Designing a nanobody against a RidA family protein

One glutamate on a helix of the target, a RidA family protein from Mycobacteriales, accepts hydrogen bonds from both CDR1 and CDR2 of the starting nanobody. It belongs to an acidic site of helices and loops, with a hydrophobic valine and isoleucine among the charges. Nothing here is measured: structures and binding effects are all computational predictions.

Target sequence: MSDNTIGSPPKPSGPYSPSVRRGNLVFTAGQCGYRADKTLADGFEAQTELALENLRAALAVSDATLADVVTVNVFLTDPGQFEAMNVIYSEFFGDHQPARTTVTVTLRPGVLFEINAQAVLS

Starting nanobody: QVQLVESGGGLVQAGDSLRLSCAASGLTSGMRGAGWFRQAPGREREFVASISSDGSRTYGTDSVKGRFAISRDNAKNTMYLQMNSLKPEDTAVYYCAAIGRNADGLLDMYWGQGTQVTVSS

Backbone model:
Amino acid sequence: MSDNTIGSPPKPSGPYSPSVRRGNLVFTAGQCGYRADKTLADGFEAQTELALENLRAALAVSDATLADVVTVNVFLTDPGQFEAMNVIYSEFFGDHQPARTTVTVTLRPGVLFEINAQAVLS
Amino acid sequence: QVQLVESGGGLVQAGDSLRLSCAASGLTSGMRGAGWFRQAPGREREFVASISSDGSRTYGTDSVKGRFAISRDNAKNTMYLQMNSLKPEDTAVYYCAAIGRNADGLLDMYWGQGTQVTVSS
Repeated sequence: MSDNTIGSPPKPSGPYSPSVRRGNLVFTAGQCGYRADKTLADGFEAQTELALENLRAALAVSDATLADVVTVNVFLTDPGQFEAMNVIYSEFFGDHQPARTTVTVTLRPGVLFEINAQAVLS
Repeated sequence: QVQLVESGGGLVQAGDSLRLSCAASGLTSGMRGAGWFRQAPGREREFVASISSDGSRTYGTDSVKGRFAISRDNAKNTMYLQMNSLKPEDTAVYYCAAIGRNADGLLDMYWGQGTQVTVSS
């Protein structure tokens, strides 16, 4: 059974929205591999999958889908995870290939992957 | 124990074809997203091609597009890379990699040990 329910992303842990819409433009907050109870998925691959599902949910808050995404920013804590990220990412986005920037940074404790997106509604 | 085993590498001449195979064992989920990477001497390992869990979507990097085709047979838990019109610049160790769950349910990325492909001019 697929757990691809599009509903709500995890509740923000601070003073920001999951996404903001202005006209036909949508901007998401950074999404990490948090479950609804705010625990992190175990390991890089699981966090990446969950962060991508949370991204889909954040887009849906503003009536956007993955197909509307034009740019993503990917944040990794370990550049050695780039290949695993690409395999998971490509399955998630399929044939849709938005512009992408990937950088190595320090993230909140335990967070291994973070992604945000900018979308243009038609 | 998760194992990915590549086969089908070898020494060929420019213009020849090779077919690489990657057989996976120990993944309770089978291979989910999977792909091929390669590493030439003195270079970083690079992405070559990927395939979705059900095989319906594939992606290949520009340098191999039109020449290499990735496929899979999920009944055999095996992934393939058909390499046509080989060039000397395709010389590398080719690695298969796959996302999947081990016996403990941990989702991780697993790698083979690599198979050498050498293309002479």

Residues are numbered sequentially along each chain, not by an antibody scheme. That glutamate is target E91, and the target's hydrophobic pair is V87 and I88. Each variant makes one edit to the template, the best binder design so far.

Binder R32, in CDR1, forms a salt bridge with target E49. Is the R32->P variant worth pursuing for binding? Prediction: no, it binds worse, and the template stays. The variant has no reliably modelled position on the target. Proline removes the positive charge and constrains the backbone, and either could matter.

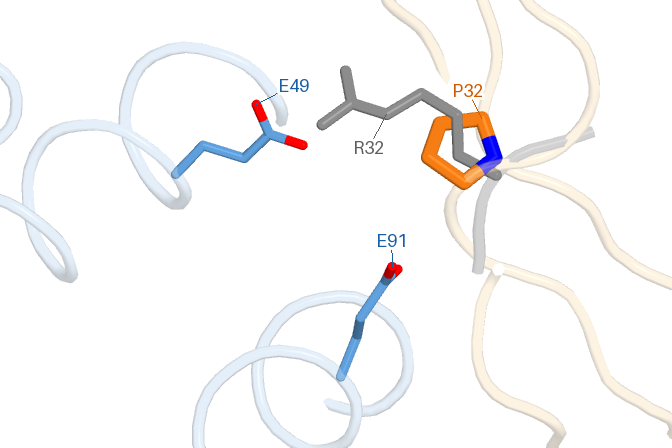
R32->P laid onto the earlier design's pose near target E49 and E91, with the old side chain gray, the new one orange and target residues blue. Throughout, dashed lines are the polar contacts of just the one model drawn; the text follows the consensus of the predictions, so the two can differ.

Next door, binder G33 hydrogen-bonds to target E91 through its backbone. Would the G33->F variant bind better or worse than the template? Prediction: worse, so glycine stays. The model cannot place this variant with confidence. A phenyl ring may be too bulky where the loop lies so close to the helix.

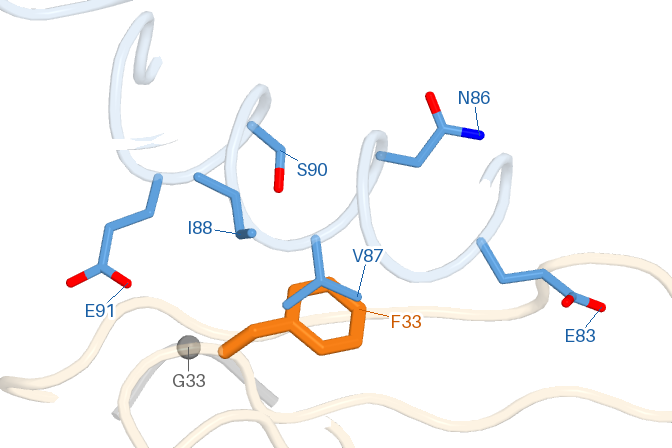
G33->F laid onto the earlier design's pose, with target V87, I88 and E91 among the residues drawn.

In CDR3, binder D108 sits close to target E45, and both are negatively charged. After D108->R, how well does the binder bind? Prediction: probably far better than before, and this variant becomes the template. R108 forms a salt bridge with target D42, in a loop. Reversing the charge plausibly replaces repulsion with attraction at this acidic edge of the site.

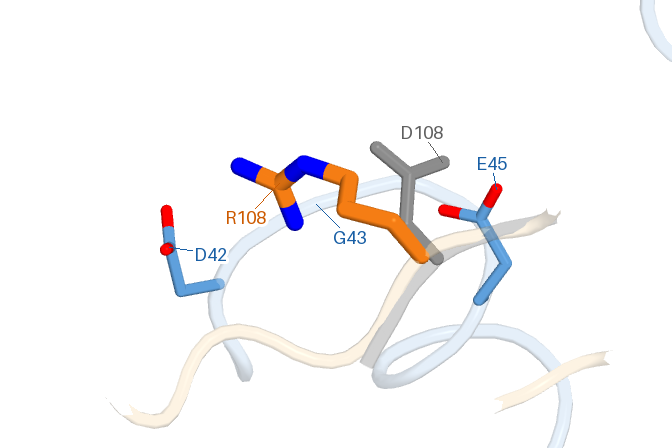
D108->R with target D42, G43 and E45.

Binder M109, also in CDR3, makes a backbone hydrogen bond to target E45 and rests against target E45, E83 and A84. Following M109->N, how does the binder compare with the template? Prediction: it binds far worse, and methionine is kept. No dependable arrangement of the complex emerges. Asparagine is shorter and polar, so it probably cannot fill the space between the helices as a flexible, hydrophobic methionine does.

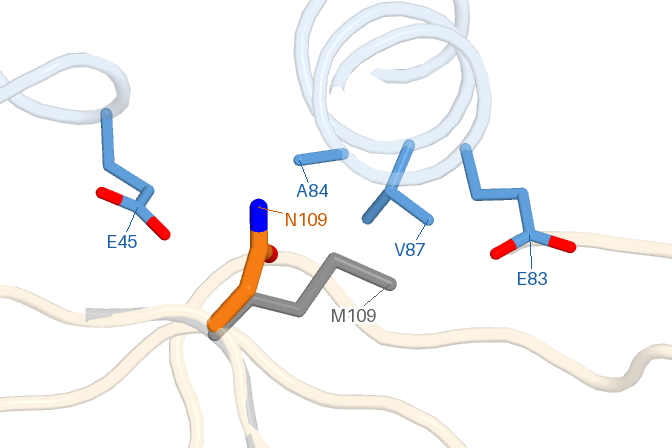
M109->N laid onto the earlier design's pose, with target E45, E83, A84 and V87.

Binder R32 still pairs with target E49. Should we expect R32->Y to leave binding intact, or change it? Prediction: change it, much for the worse, so the edit is dropped. The variant's placement is too uncertain to read contacts from. Tyrosine can donate a hydrogen bond but has no positive charge, which suggests that the ionic pairing matters.

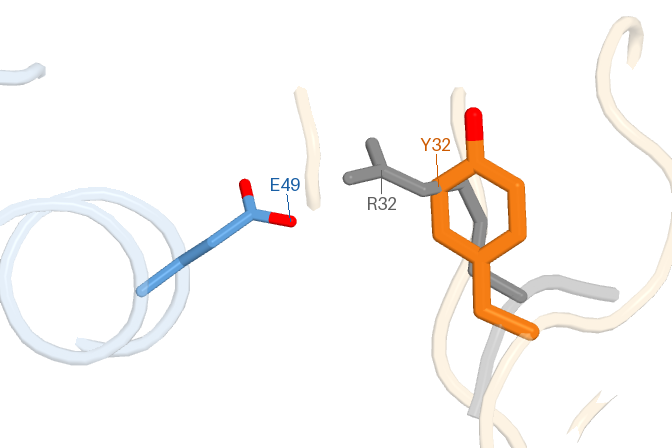
R32->Y with target E49.

Binder G33 offers target E91 only its backbone hydrogen bond. Assuming the G33->P variant were built, would it beat the template at binding? Prediction: most likely, yes, and it becomes the template. P33 gives up that hydrogen bond but lies against target V87 and E91, while binder L107 loses contact with target E49. Proline's compact ring may fit where phenylalanine's does not, and it may also steady CDR1.

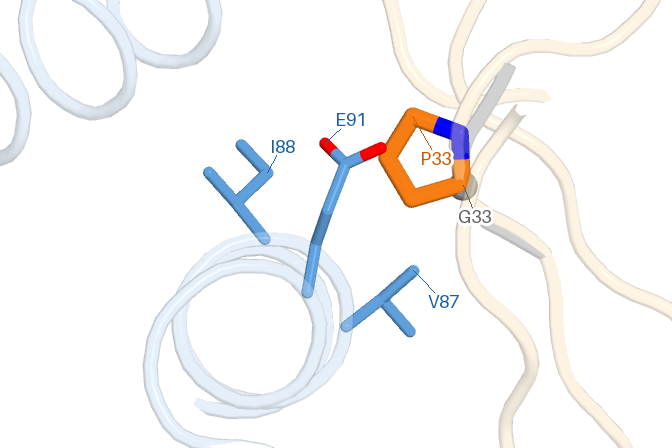
G33->P with target V87, I88 and E91.

In CDR2, binder Y59 leans on target Q97. Is the Y59->F variant worth pursuing? Prediction: not for binding, which is about the same, so tyrosine remains. F59 keeps the contact with Q97, although binder framework residue F47 loses touch with target N86. The tyrosine hydroxyl appears to contribute little.

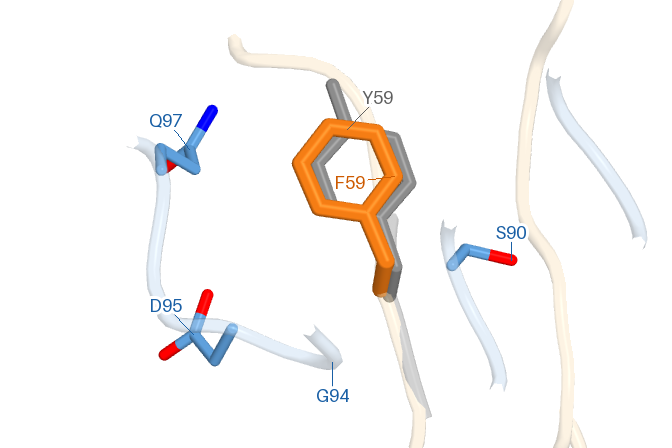
Y59->F with target S90, G94, D95 and Q97.

Binder L106, in CDR3, only grazes target D42. Would the L106->I variant bind better or worse than the template? Prediction: neither, it is about the same, and the template is unchanged. I106 makes no lasting contact with the target. Binder L107 regains target E49, while the side of binder M109 no longer rests on target E45. A position this peripheral probably tolerates a small change of shape.

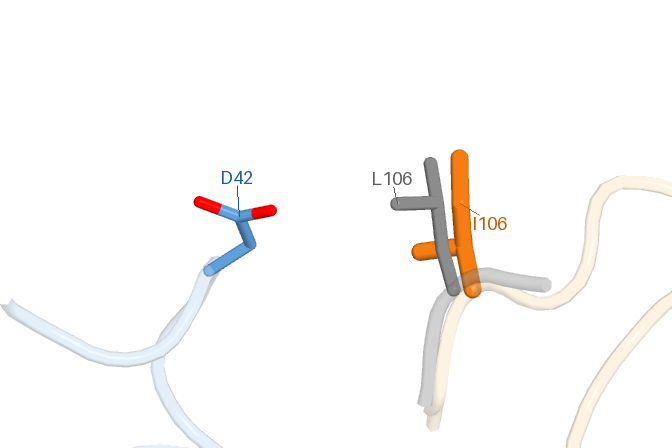
L106->I with target D42.

Binder S52, in CDR2, lies against target E91. After S52->R, how well does the binder bind? Prediction: probably far less well than before, so serine stays. R52 touches E91 without forming a salt bridge. Binder I99, in CDR3, gains contact with target V87, and binder F47 loses target N86. The charges are complementary, but there may be too little room for so long a side chain.

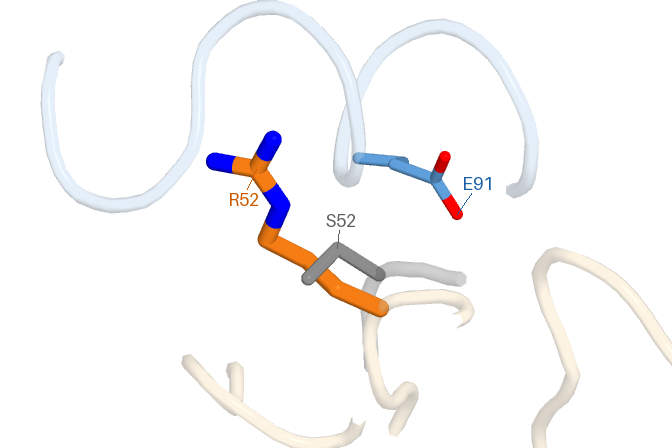
S52->R with target E91.

In the current template, binder R108 only brushes target D42, G43 and E45. Following R108->N, how does the binder compare with the template? Prediction: it binds worse, and arginine is retained. N108 has just a faint contact with E45, and binder S53 loses its backbone hydrogen bond to target E91. A positive charge near this acidic patch seems useful even without a steady salt bridge, so the earlier gain may reflect more than the removal of aspartate.

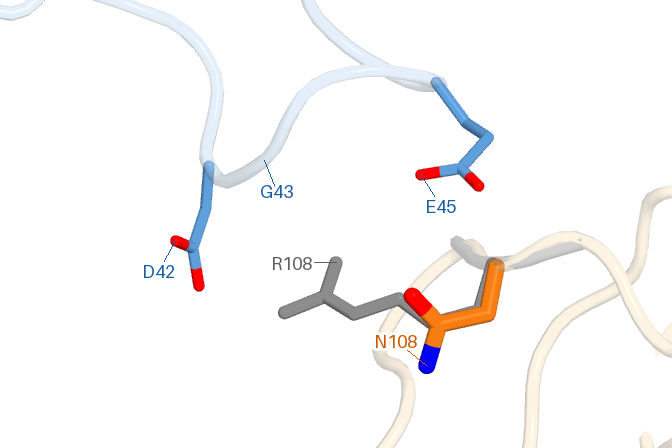
R108->N with target D42, G43 and E45.

With P33 now beside it, binder R32 keeps its salt bridge to target E49. Should we expect R32->Y to leave binding intact in this setting, or change it? Prediction: change it, greatly for the worse, and R32 stays. Y32 scarcely reaches E49. Binder R57 gains a salt bridge with target E91, but binder S53 loses its hydrogen bonding to that residue. Losing the arginine apparently disturbs the neighboring CDR2 contacts as well.

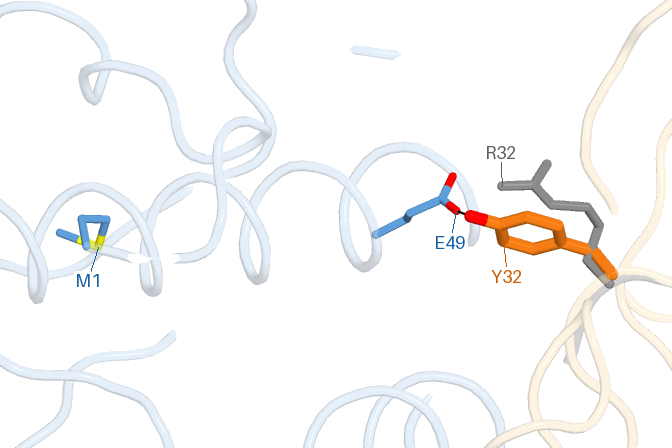
R32->Y with target M1 and E49.

Binder S52 still sits against target E91. Assuming the S52->H variant were built, would it beat the template at binding? Prediction: probably not, as it would fall short, so it is set aside. H52 touches E91 and hydrogen-bonds to the backbone of target S90. Binder R57 gains a salt bridge with target D95, and binder Y59 meets S90. However, binder S50 loses its hydrogen bond to S90, and binder F47 and I99 lose target N86 and E45, respectively. The larger side chain may shift CDR2 at a cost that the new contacts do not repay.

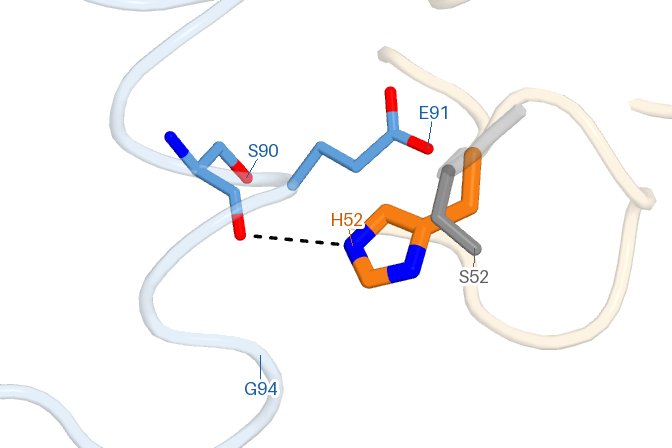
S52->H with target S90, E91 and G94.

Binder L107, in CDR3, covers target E45 and A46. Is the L107->K variant worth pursuing for binding? Prediction: no, it binds far worse, and leucine is kept. K107 forms a salt bridge with target E49, while binder R32 loses its own bridge to that glutamate. Binder I99 also gains target V87, and binder F47 loses target N86. Lysine seems to compete with R32 for a partner while giving up leucine's fit against the helix.

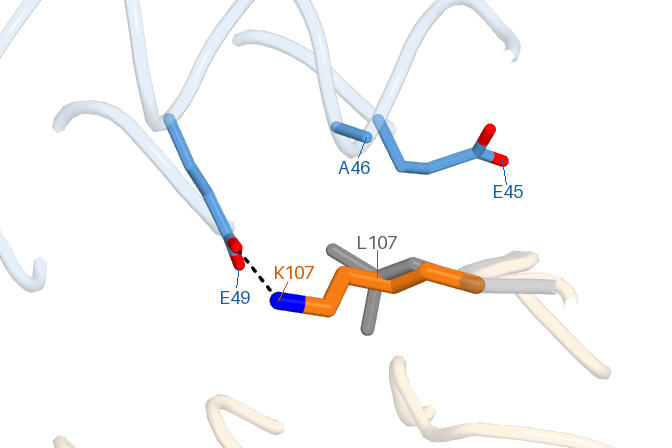
L107->K with target E45, A46 and E49.

Back in CDR2, binder S52 is in contact with target E91. Would the S52->K variant bind better or worse than the template? Prediction: far worse, so the template stands. K52 touches E91 but makes no salt bridge. Binder R57 pairs with target D95 and binder L107 reaches target E49, while binder F47 and S50 lose their contacts with target N86 and S90. All three larger replacements are predicted to weaken binding, which points to limited space at position 52.

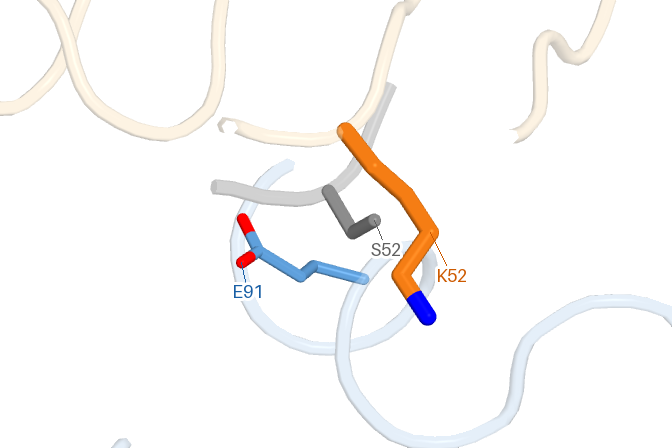
S52->K with target E91.

Binder R57, in CDR2, makes only glancing contact with target E91 and F92. After R57->I, how well does the binder bind? Prediction: probably much less well than before, and the edit is not kept. The model finds no trustworthy fit for the complex. The template's faint contacts do not explain so large an effect, though isoleucine does remove a positive charge near target E91 and D95.

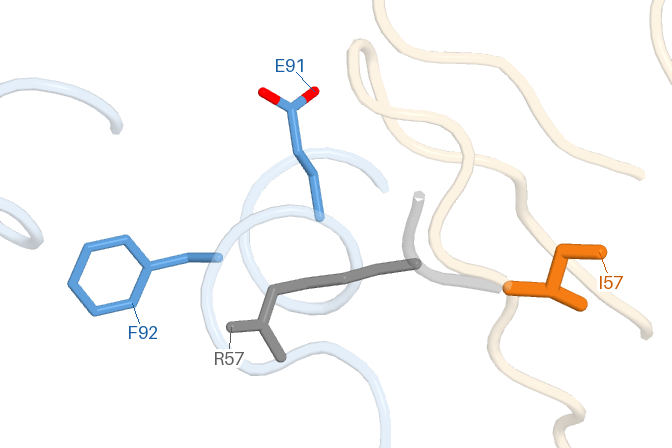
R57->I with target E91 and F92.

Binder M109 nestles among target E45, E83, A84 and V87, with its backbone hydrogen-bonded to E45. Following M109->H, how does the binder compare with the template? Prediction: it binds far worse, so methionine remains. How this variant sits on the target is uncertain. Histidine, like asparagine, is polar and less flexible than methionine, and probably suits this partly hydrophobic recess poorly.

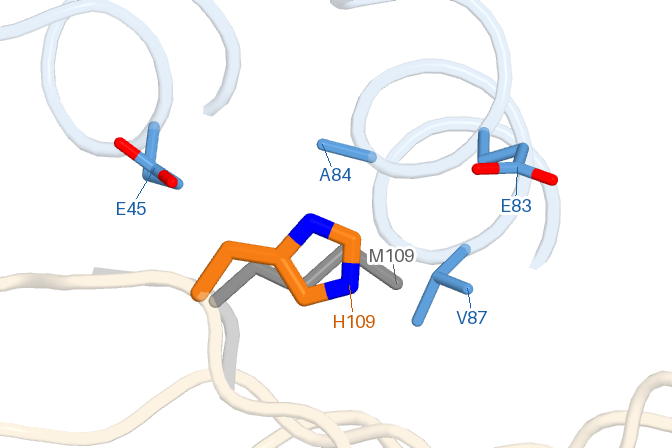
M109->H laid onto the earlier design's pose, with target E45, E83, A84 and V87.

Binder Y59 rests on target Q97. Should we expect Y59->W to leave binding intact, or change it? Prediction: change it, for the better, and this variant becomes the template. W59 lies across target S90, E91 and G94 instead. Binder R57 gains a salt bridge with target D95, and binder L106 and L107 gain contact with target D42 and E49. Binder F47, S50 and I99 lose their contacts with target N86, S90 and E45, respectively. Since phenylalanine changes little, the benefit probably comes from the broader indole ring covering the end of the helix.

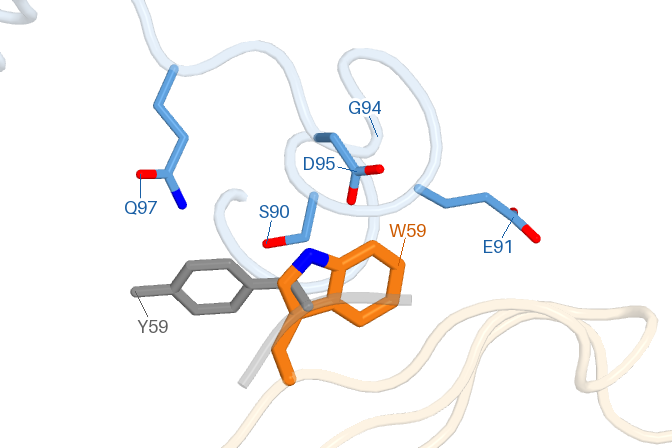
Y59->W with target S90, E91, G94, D95 and Q97.

In this template too, binder R32 bridges to target E49. Assuming the R32->S variant were built, would it beat the template at binding? Prediction: probably not, as it would bind less well, and arginine stays. S32 holds no steady contact with the target, and binder S52 loses touch with target E91. Like proline and tyrosine, serine lacks the charge that E49 appears to call for.

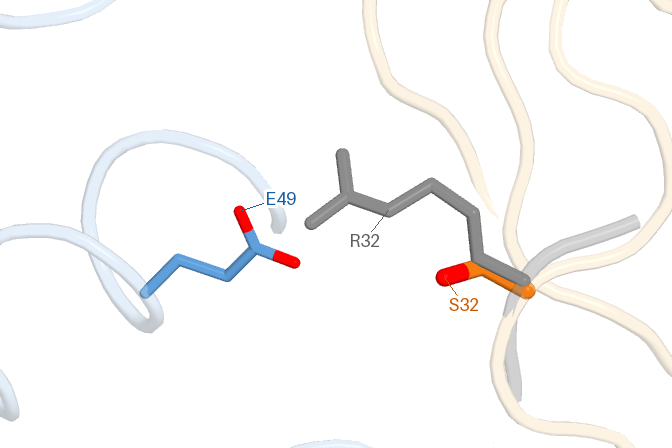
R32->S with target E49.

The best design overall carries D108->R, G33->P and Y59->W. It is predicted to bind far better than the starting nanobody, and its interface is modelled with confidence.

Final nanobody: QVQLVESGGGLVQAGDSLRLSCAASGLTSGMRPAGWFRQAPGREREFVASISSDGSRTWGTDSVKGRFAISRDNAKNTMYLQMNSLKPEDTAVYYCAAIGRNADGLLRMYWGQGTQVTVSS

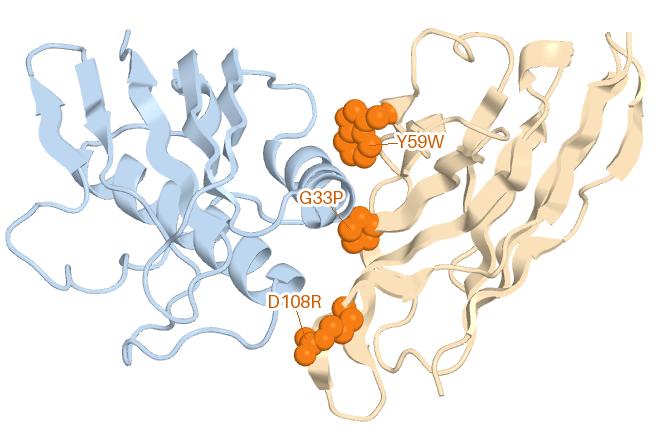
The whole final complex, with the target pale blue, the binder pale orange and the side chains that differ from the start as orange spheres.

Against this target, the predictions favor positive charge at particular places around the acidic site. In the final model, binder R32 pairs with target E49, binder R57 with target D95, and binder R108 with target D42. Every replacement tried for these arginines weakens predicted binding.

Between the charges, the predictions favor nonpolar side chains of the right shape. These are a compact proline at binder position 33 against target V87 and E91, a broad tryptophan at 59 over target S90, E91 and G94, leucine at 107 along target E45, A46 and E49, and methionine at 109 among target E45, E83 and A84. Beside target E91, they favor a small serine at binder position 52. Binder S53 hydrogen-bonds to E91, and binder F37, R45, I99 and W111 contact the target helix running from E83 to I88, but no variant tests these residues.

The predictions argue against a negative charge at binder position 108, a bulky ring at 33, large side chains at 52 and polar ones at 109. They also argue against adding positive charge wherever a glutamate is near, since it seems to help only where the side chain has room and does not take the partner of an existing salt bridge.